Sequence changes in an antibody Fv modelled against an RlpA-like protein

The starting design was an antibody Fv that sat across strands, loops and a short helical segment of its target, an RlpA-like double-psi beta-barrel domain-containing protein from Agaricomycetes. All structures and effects described here were predicted by modelling, and none was tested experimentally.

Target sequence: MYALNAFFLFFVSMLVSGYAAPIRGGTGEATYYATGLGACGGVSHNTDFIVAVSLPIFNGFPGAGKNSNKNPICGKKLTAHYQGKDVTVTVVDSCPGCAKNDIDLSPSAFEKLAPLGKGRLSGVKWTLG

Starting design: VH: EVKLQESGGGLVQPGGSMKLSCVASGFTFSDFRMSWVRQSPEKGLEWVAEIRTKANNYATHYAESVKGKFIISRDDSKSRLYLQMNSLRAEDTGIYYCVLSPFGRGILEYWGQGTSVTVSS VL: DIQLTQSPAFMAASPGEKVTITCSVSSSIYSSSFHWYQQKSETSPKPWIYGTSYLASGVPVRFSGSGSGTSYSLTISSMEAEDAATYYCQQGNSGPWTFGGGTKLEIK

Folding the sequences together gives this model.
């Protein structure tokens, strides 16, 4: 039944090795923060298009080790979707205070999804890659 | 303008219970997680609890010092945050603040004026 | 839990003096998750410096913050009477959020 709805175009591919390769993504809250030195070792500015991901995502990424600057997630692209808008950003940081699927964006990236005055968005869907 | 107003504090005997309330305005209350922070002269500032939104199943988190005796809750239709405090001890004495954190990285942005709780025999 | 230790607990400064308040963190945290609050008598704390070095709206430019890892500081380049307050450091790096014990700063 629901397999025939609009979701058929995007069906859940997570657990089934059928098509759906494991999709590294999630749904959570999005916030923004004043950027600077990140977990990937670089310095980011508020006008860059970057993201910090949760510790479960950052530390659980295949190949993650003790040196956060060498984490393979560093430099990966993340695309966030909110109410028909999207933004593609680079993973440069981690957010230890975030729940697993929450993301913390640079101010410029957040503004592609909503005015800064919103501060925090619920129901943001994102994918890595 | 964000406004947070706490109430419900007062004097209570050890072992007693008390329920704090915070009424919120100037933002869409249901869109934001909410927190309680307390302050005492002896222990300073302590984060107490948070409750997330409906989108996160109203998930709650507590400081270890209050786990099992405090219950944070919210009523989105009334824009109210609550803190039920049970089994109160002298160490729970302090000013309790309702806090809104609309930004990331754990910054505690907007604070109410606080409501005073005194646990004394 | 991450412990924050502020030093000194109390200090007084004359107008025009440079003031430095330090905060030591029990394990390394990201500077973007380290914050300072100012509290004056009979009021609630308010954000003063976000993410180690970003001044909150309305904070005078004589204030600055720096640090990384386990060592952070708040500096006032030239003390003014209105700067007398208690300053708290706070980490938002790992739950539960925790605060320093405060530094009470008085004007001489």
């Amino acid at each position: 039944m629901y397999a025939l709805n609009a979701f058929f175009l995007f069906f859940v591919s997570m657990l089934v090795s059928g098509y759906a390769a494991p999709i590294r993504g999630g749904t959570g809250e999005a916030t923004y923060y004043a950027t600077g030195l990140g977990a990937c070792g670089g310095v980011s500015h508020n006008t860059d298009f970057i993201v910090a991901v949760s510790l479960p995502i950052f530390n659980g990424f295949p190949g993650a080790g003790k040196n956060s600057n060498k984490n393979p997630i560093c430099g990966k692209k993340l695309t966030a979707h909110y109410q028909g808008k999207d933004v593609t950003v680079t993973v440069v940081d981690s957010c230890p205070g975030c729940a697993k699927n929450d993301i913390d964006l640079s101010p410029s990236a957040f503004e592609k999804l909503a005015p800064l005055g919103k501060g925090r968005l619920s129901g943001v869907k994102w994918t890595l890659g | 303008e964000v406004k947070l107003q706490e109430s419900g504090g007062g004097l209570v005997q050890p072992g007693g219970s008390m329920k704090l309330s915070c009424v919120a305005s100037g933002f869409t209350f249901s869109d934001f997680r909410m927190s309680w922070v307390r302050q005492s002269p002896e222990k300073g500032l302590e984060w107490v609890a948070e409750i997330r939104t409906k989108a996160n199943n109203y998930a709650t988190h507590y400081a270890e010092s209050v786990k099992g005796k405090f219950i944070i809750s919210r009523d989105d239709s009334k824009s109210r945050l609550y803190l039920q405090m049970n089994s109160l001890r002298a160490e729970d004495t302090g000013i309790y603040y309702c806090v809104l954190s609309p930004f990331g990285r754990g910054i505690l942005e907007y604070w109410g004026q606080g409501t005073s709780v005194t646990v004394s025999s | 839990d991450i412990q924050l230790t502020q030093s000194p607990a109390f200090m007084a400064a004359s107008p025009g003096e440079k003031v430095t308040i330090t905060c030591s963190v029990s394990s390394s945290i990201y500077s973007s998750s380290f914050h300072w609050y100012q509290q004056k008598s009979e009021t609630s704390p308010k954000p003063w410096i976000y993410g180690t070095s970003y001044l909150a709206s309305g904070v005078p430019v004589r204030f600055s913050g720096s640090g990384s890892g386990t060592s952070y500081s708040l500096t006032i380049s030239s003390m003014e009477a209105e700067d007398a307050a208690t300053y708290y450091c706070q980490q938002g790096n790992s739950g539960p959020w925790t605060f320093g014990g405060g530094t009470k700063l008085e004007i001489k």

Residues were numbered sequentially along each chain, not by an antibody scheme. Heavy-chain R33 and R52 formed salt bridges with target E29 and D102, heavy-chain R105 with target D93 and D104, and heavy-chain D31 with target K118. CDR-H3 also lay against target Y32, Y33, G119 and R120, while the light chain covered the loop around target P96 and G97. Each design was made from, and compared with, the best so far, termed the baseline.

1. The mutant carrying heavy-chain R33D with light-chain Y54S and N93Y was predicted to bind less avidly than the baseline. It could not be placed reliably on the target. In CDR-H1, R33D put an acid where arginine had paired with target E29 and D102, so repulsion was plausible, although the light-chain changes may have contributed.

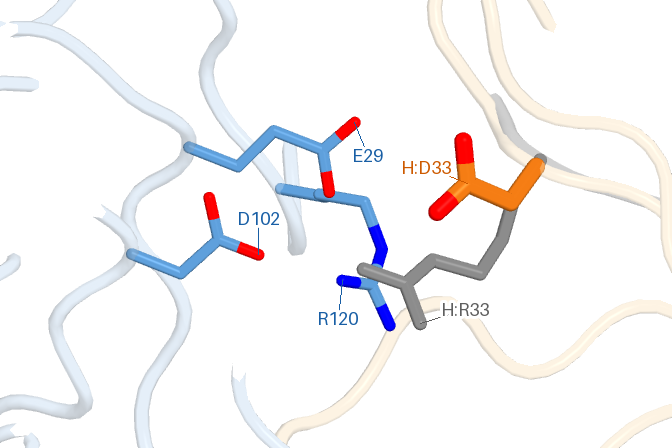
Heavy-chain R33D overlaid on the baseline pose near target E29, D102 and R120, with the old side chain gray, the new one orange and target residues blue. The close-ups each come from a single predicted structure, whose polar contacts are dashed; the discussion ignores those that don't recur across predictions.

2. Heavy-chain F32Y and F103Y with light-chain Y54N gave tighter predicted binding and became the baseline. Heavy-chain Y32, in CDR-H1, still rested on target R120 and now also met target K118, hydrogen-bonding to its backbone, as an added hydroxyl would allow. Heavy-chain Y103 preserved the phenylalanine's contacts with target Y32, G119 and R120, while the smaller light-chain N54 only grazed target A34. The new hydrogen bond was a possible cause, but no change was isolated.

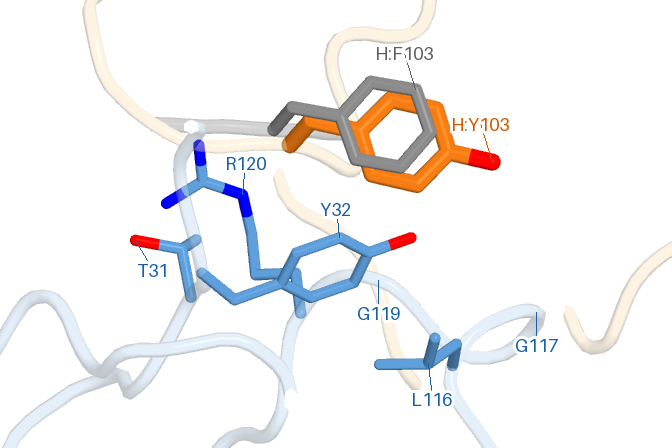
Heavy-chain F103Y beside target Y32, G119 and R120.

3. According to the prediction, heavy-chain G104S made the binder much worse at holding the target. This CDR-H3 glycine had shared a backbone hydrogen bond with target Y32, and the mutant had no dependable placement. A side chain here may have crowded the interface or altered the loop's shape.

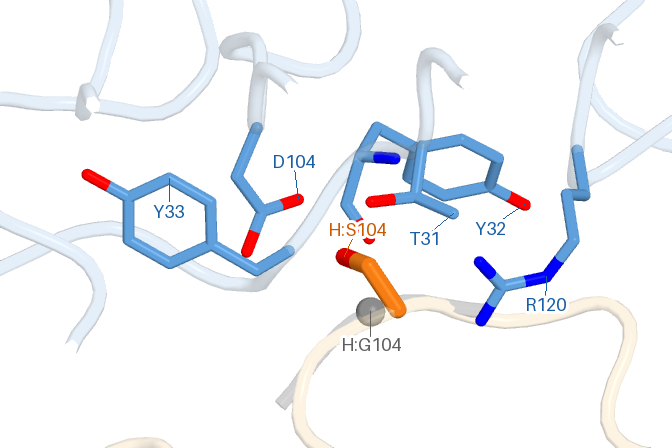
Heavy-chain G104S overlaid on the baseline pose near target T31, Y32 and Y33.

4. For heavy-chain R52L and Y103W, the computed effect on binding was strongly unfavorable, and the binding geometry was uncertain. Leucine could not maintain the CDR-H2 salt bridge to target D102, and tryptophan may have been too bulky against target Y32 and G119. Either could have accounted for the loss.

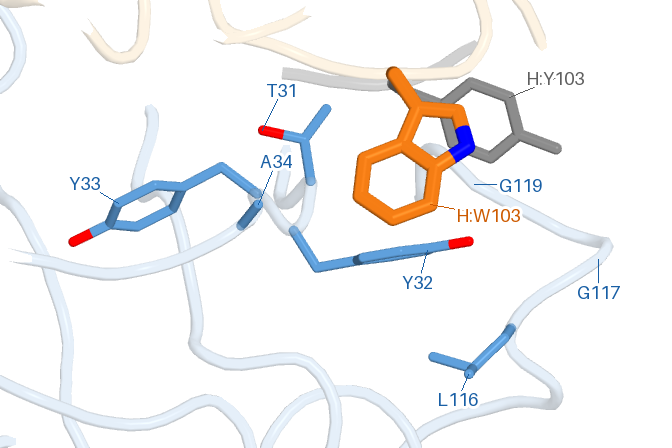
Heavy-chain Y103W overlaid on the baseline pose near target Y32, L116 and G119.

5. The mutant combining heavy-chain Y32D and R52L with light-chain Y50F was expected to bind far less avidly than the baseline. No reliable complex emerged. The heavy-chain changes removed both the ring lying against target K118 and R120 and a charge paired with target D102. They seemed likelier causes than the change at light-chain Y50, a framework residue without consistent target contact.

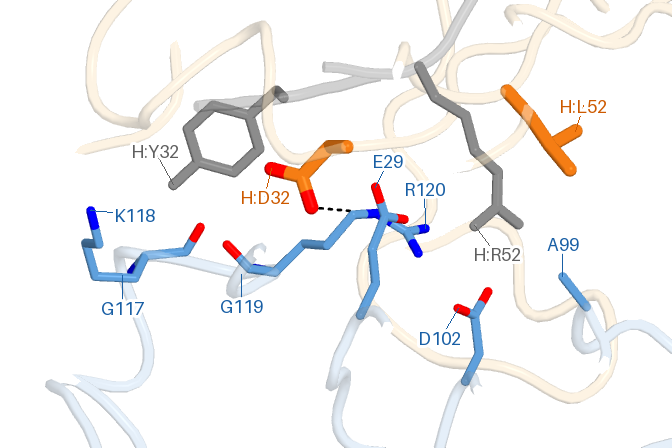
Heavy-chain Y32D and R52L with target E29, D102, K118 and R120.

6. With heavy-chain Y32F and R105H and light-chain N93D, modelled binding was much looser, and the binder's position was unresolved. Heavy-chain R105 had lain against target Y33 and bridged target D93 and D104, a role ill suited to a shorter, mostly neutral histidine. The design also gave up the heavy-chain Y32 hydroxyl and introduced a charge beside target P96 and G97, so the causes could not be separated.

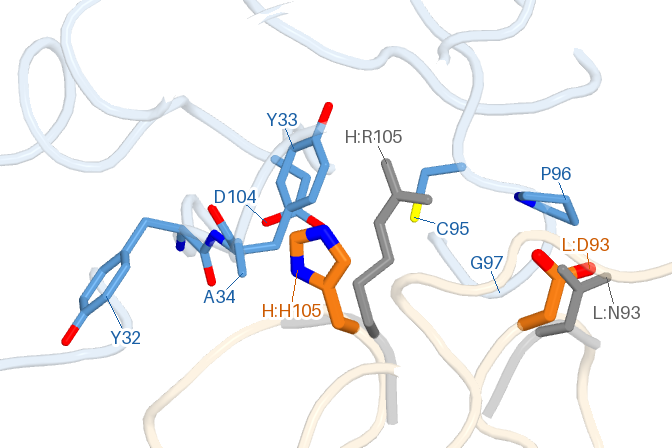
Heavy-chain R105H and light-chain N93D overlaid on the baseline pose near target Y33, P96, G97 and D104.

7. In the prediction, heavy-chain D31S and G104N left the binder far worse at holding the target, with no well-defined pose. Serine lacked the charge that had paired with target K118, and asparagine added bulk where the glycine backbone had bonded to target Y32. The result fitted the preference for glycine suggested by design 3.

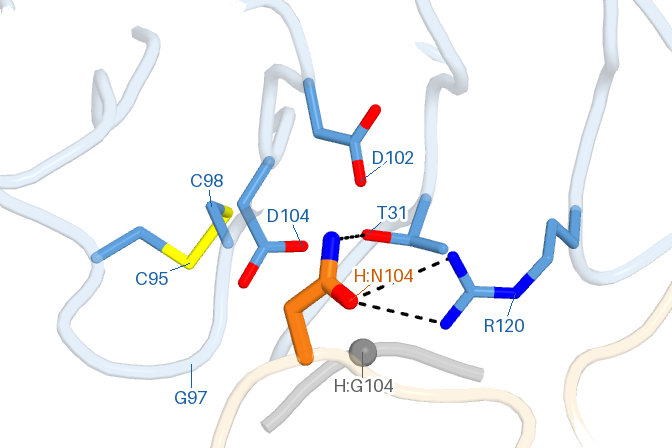
Heavy-chain G104N with target T31, D102, D104 and R120.

8. The predicted effect of light-chain S31T on binding was favorable, and the change was carried forward. Neither serine nor threonine at this CDR-L1 position touched the target consistently, so the contacts did not explain the gain.

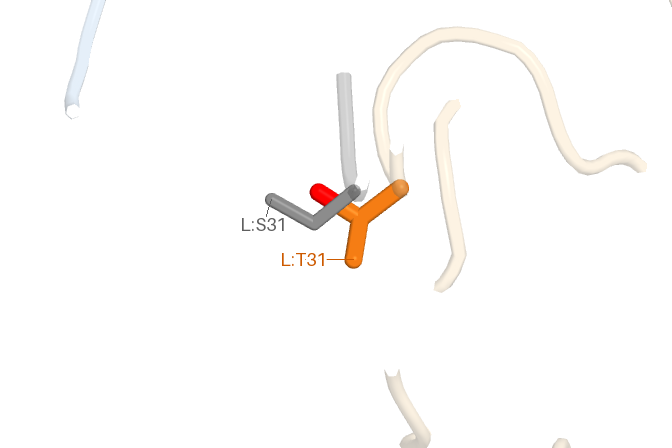
Light-chain S31T, with no target residue close enough to be drawn.

9. The heavy-chain T53S and P102K mutant was predicted to bind more avidly and became the baseline. In CDR-H3, K102 kept the backbone hydrogen bond with target R120 and added a bond to the backbone of target G117. In CDR-H2, S53 retained its hydrogen bond to target S122 with less packing, and nearby N56 gained bonds to the backbones of target G28 and G123. These gains may have outweighed the contacts lost between heavy-chain Y32 and target K118 (packing), light-chain N93 and target P96 (packing), and light-chain Y30 and target S94 (a hydrogen bond).

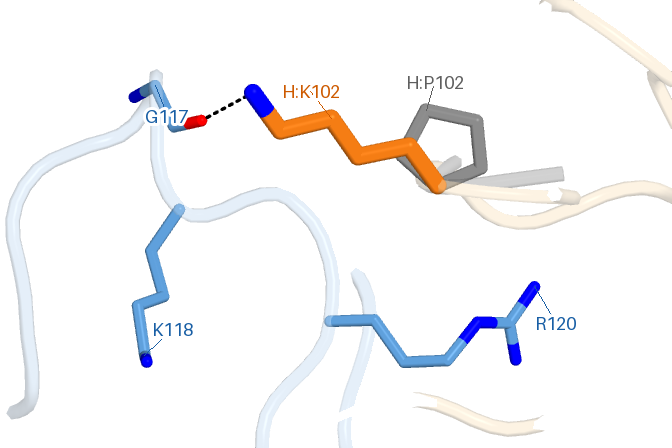
Heavy-chain P102K beside target G117, K118 and R120.

10. Heavy-chain S101I gave looser predicted binding. This CDR-H3 serine had hydrogen-bonded to target R120 through both backbone and side chain, whereas isoleucine kept only the backbone bond. A small hydroxyl group apparently suited the arginine better than a branched hydrocarbon did.

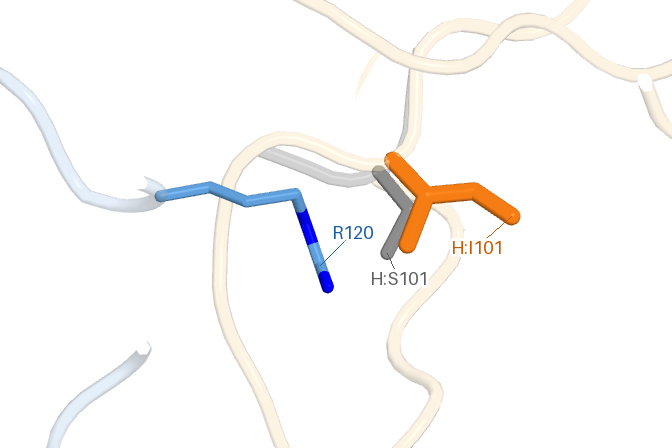
Heavy-chain S101I beside target R120.

11. According to the model, heavy-chain R33Y made the binder much worse at holding the target. Tyrosine lay against target E29 and R120 and hydrogen-bonded to E29, but the salt bridges to target E29 and D102 disappeared, as did that between heavy-chain R52 and target E29. Charge pairing here seemed to matter more than relief from the like charge of target R120, or gains elsewhere such as a bridge from heavy-chain R105 to target D93.

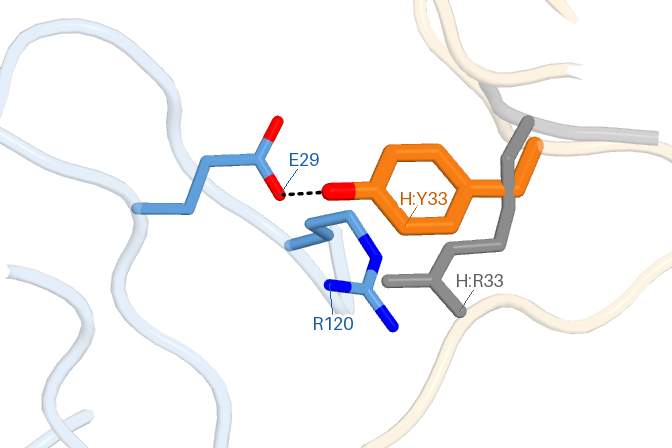
Heavy-chain R33Y near target E29 and R120, with the baseline overlaid on the new pose.

12. For heavy-chain S101I and G104S with light-chain Y30S, the computed effect on binding was unfavorable. Heavy-chain I101 again lacked the side-chain bond to target R120, and light-chain S30 lost the ring's contact with target P96. Heavy-chain S104 fitted against target T31 and bonded to the backbone of target Y32, both of which glycine only brushed in this baseline. The loss was milder than in design 3, suggesting that the cost of serine depended on its surroundings.

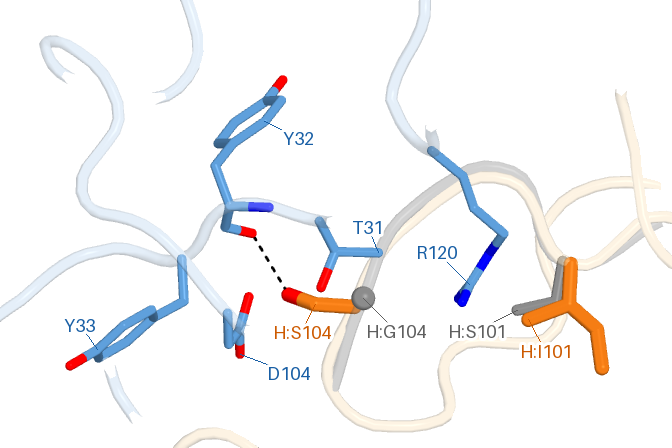
Heavy-chain G104S and S101I with target T31, Y32 and R120.

13. The heavy-chain R33N and R52V mutant was expected to bind far less avidly than the baseline and could not be positioned with confidence. Both arginines had paired with target E29 and D102, and the short, neutral replacements presumably left this acidic patch without partners.

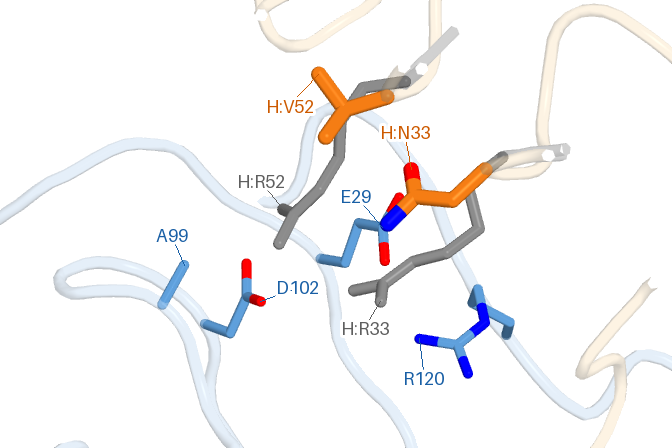
Heavy-chain R33N and R52V overlaid on the baseline pose near target E29, D102 and R120.

14. With heavy-chain D31F, N56H and S101G, predicted binding was much looser, and no trustworthy pose was obtained. The replaced residues had supplied, respectively, the salt bridge to target K118, hydrogen bonds to target G28 and G123, and a side-chain bond to target R120. The share of each change remained unknown.

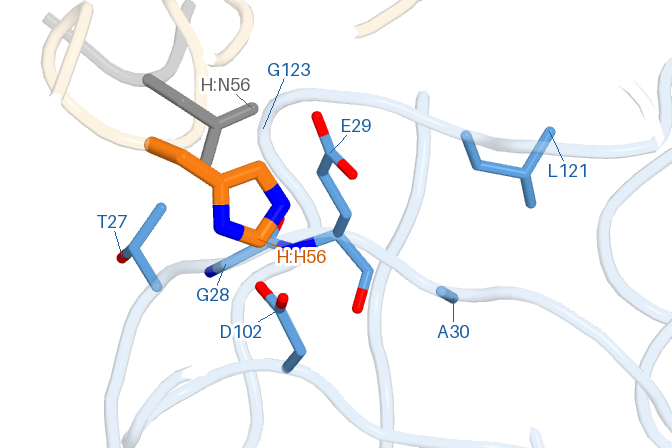
Heavy-chain N56H overlaid on the baseline pose near target G28, E29 and G123.

15. In the prediction, heavy-chain R33K and light-chain S94G made the binder far worse at holding the target. Lysine remained near the like charge of target R120 but paired with neither target E29 nor D102. Light-chain position 94 only skimmed target P96 and G97 before and after, although light-chain W97 lost its contact with target G97. Arginine's reach and broad guanidinium group therefore probably mattered beyond its charge.

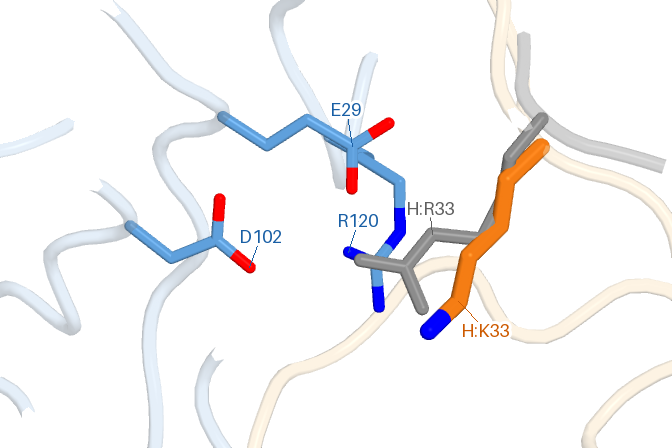
Heavy-chain R33K with target E29, D102 and R120.

16. The modelled effect of heavy-chain R33D, R52H and Y103R on binding was strongly unfavorable. The pose shifted: heavy-chain D33 paired with target R120, heavy-chain R103 took over target E29 and D102, and heavy-chain H52 made no lasting contact. The rearranged salt bridges apparently could not replace the original arginine pair and the aromatic packing against target Y32 and G119.

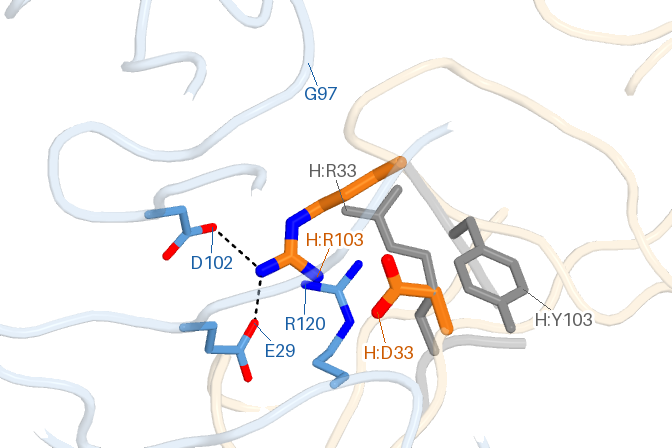
Heavy-chain Y103R and R33D near target E29, D102 and R120, with the baseline overlaid on the new pose.

Design 9 was the best overall, with a confidently modelled interface and much better predicted binding than the start. It carried heavy-chain F32Y, T53S, P102K and F103Y and light-chain S31T and Y54N.

Final design: VH: EVKLQESGGGLVQPGGSMKLSCVASGFTFSDYRMSWVRQSPEKGLEWVAEIRSKANNYATHYAESVKGKFIISRDDSKSRLYLQMNSLRAEDTGIYYCVLSKYGRGILEYWGQGTSVTVSS VL: DIQLTQSPAFMAASPGEKVTITCSVSSSIYTSSFHWYQQKSETSPKPWIYGTSNLASGVPVRFSGSGSGTSYSLTISSMEAEDAATYYCQQGNSGPWTFGGGTKLEIK

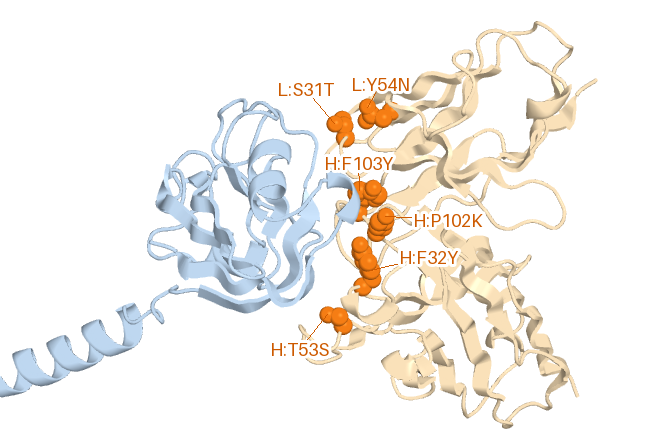
The final complex, with the target pale blue, the binder pale orange and side chains that differ from the start as orange spheres.

The predictions favored an interface carried by heavy-chain charge pairs: arginines at 33 and 52 facing target E29 and D102, arginine at 105 facing target D104, and aspartate at 31 facing target K118. Of these, only position 33 was changed alone. Around target R120, they favored serine at heavy-chain 101, flanked by tyrosines at 32 and 103, with glycine at 104. Heavy-chain K102 and N56 supplied polar side chains that reached the target backbone, and light-chain Y30 and W97 supplied rings against target P96 and G97, although their individual contributions were not established. The predictions argued against replacing the interface arginines, even with lysine at heavy-chain 33, placing a branched hydrophobic residue at heavy-chain 101, or adding a side chain at heavy-chain 104.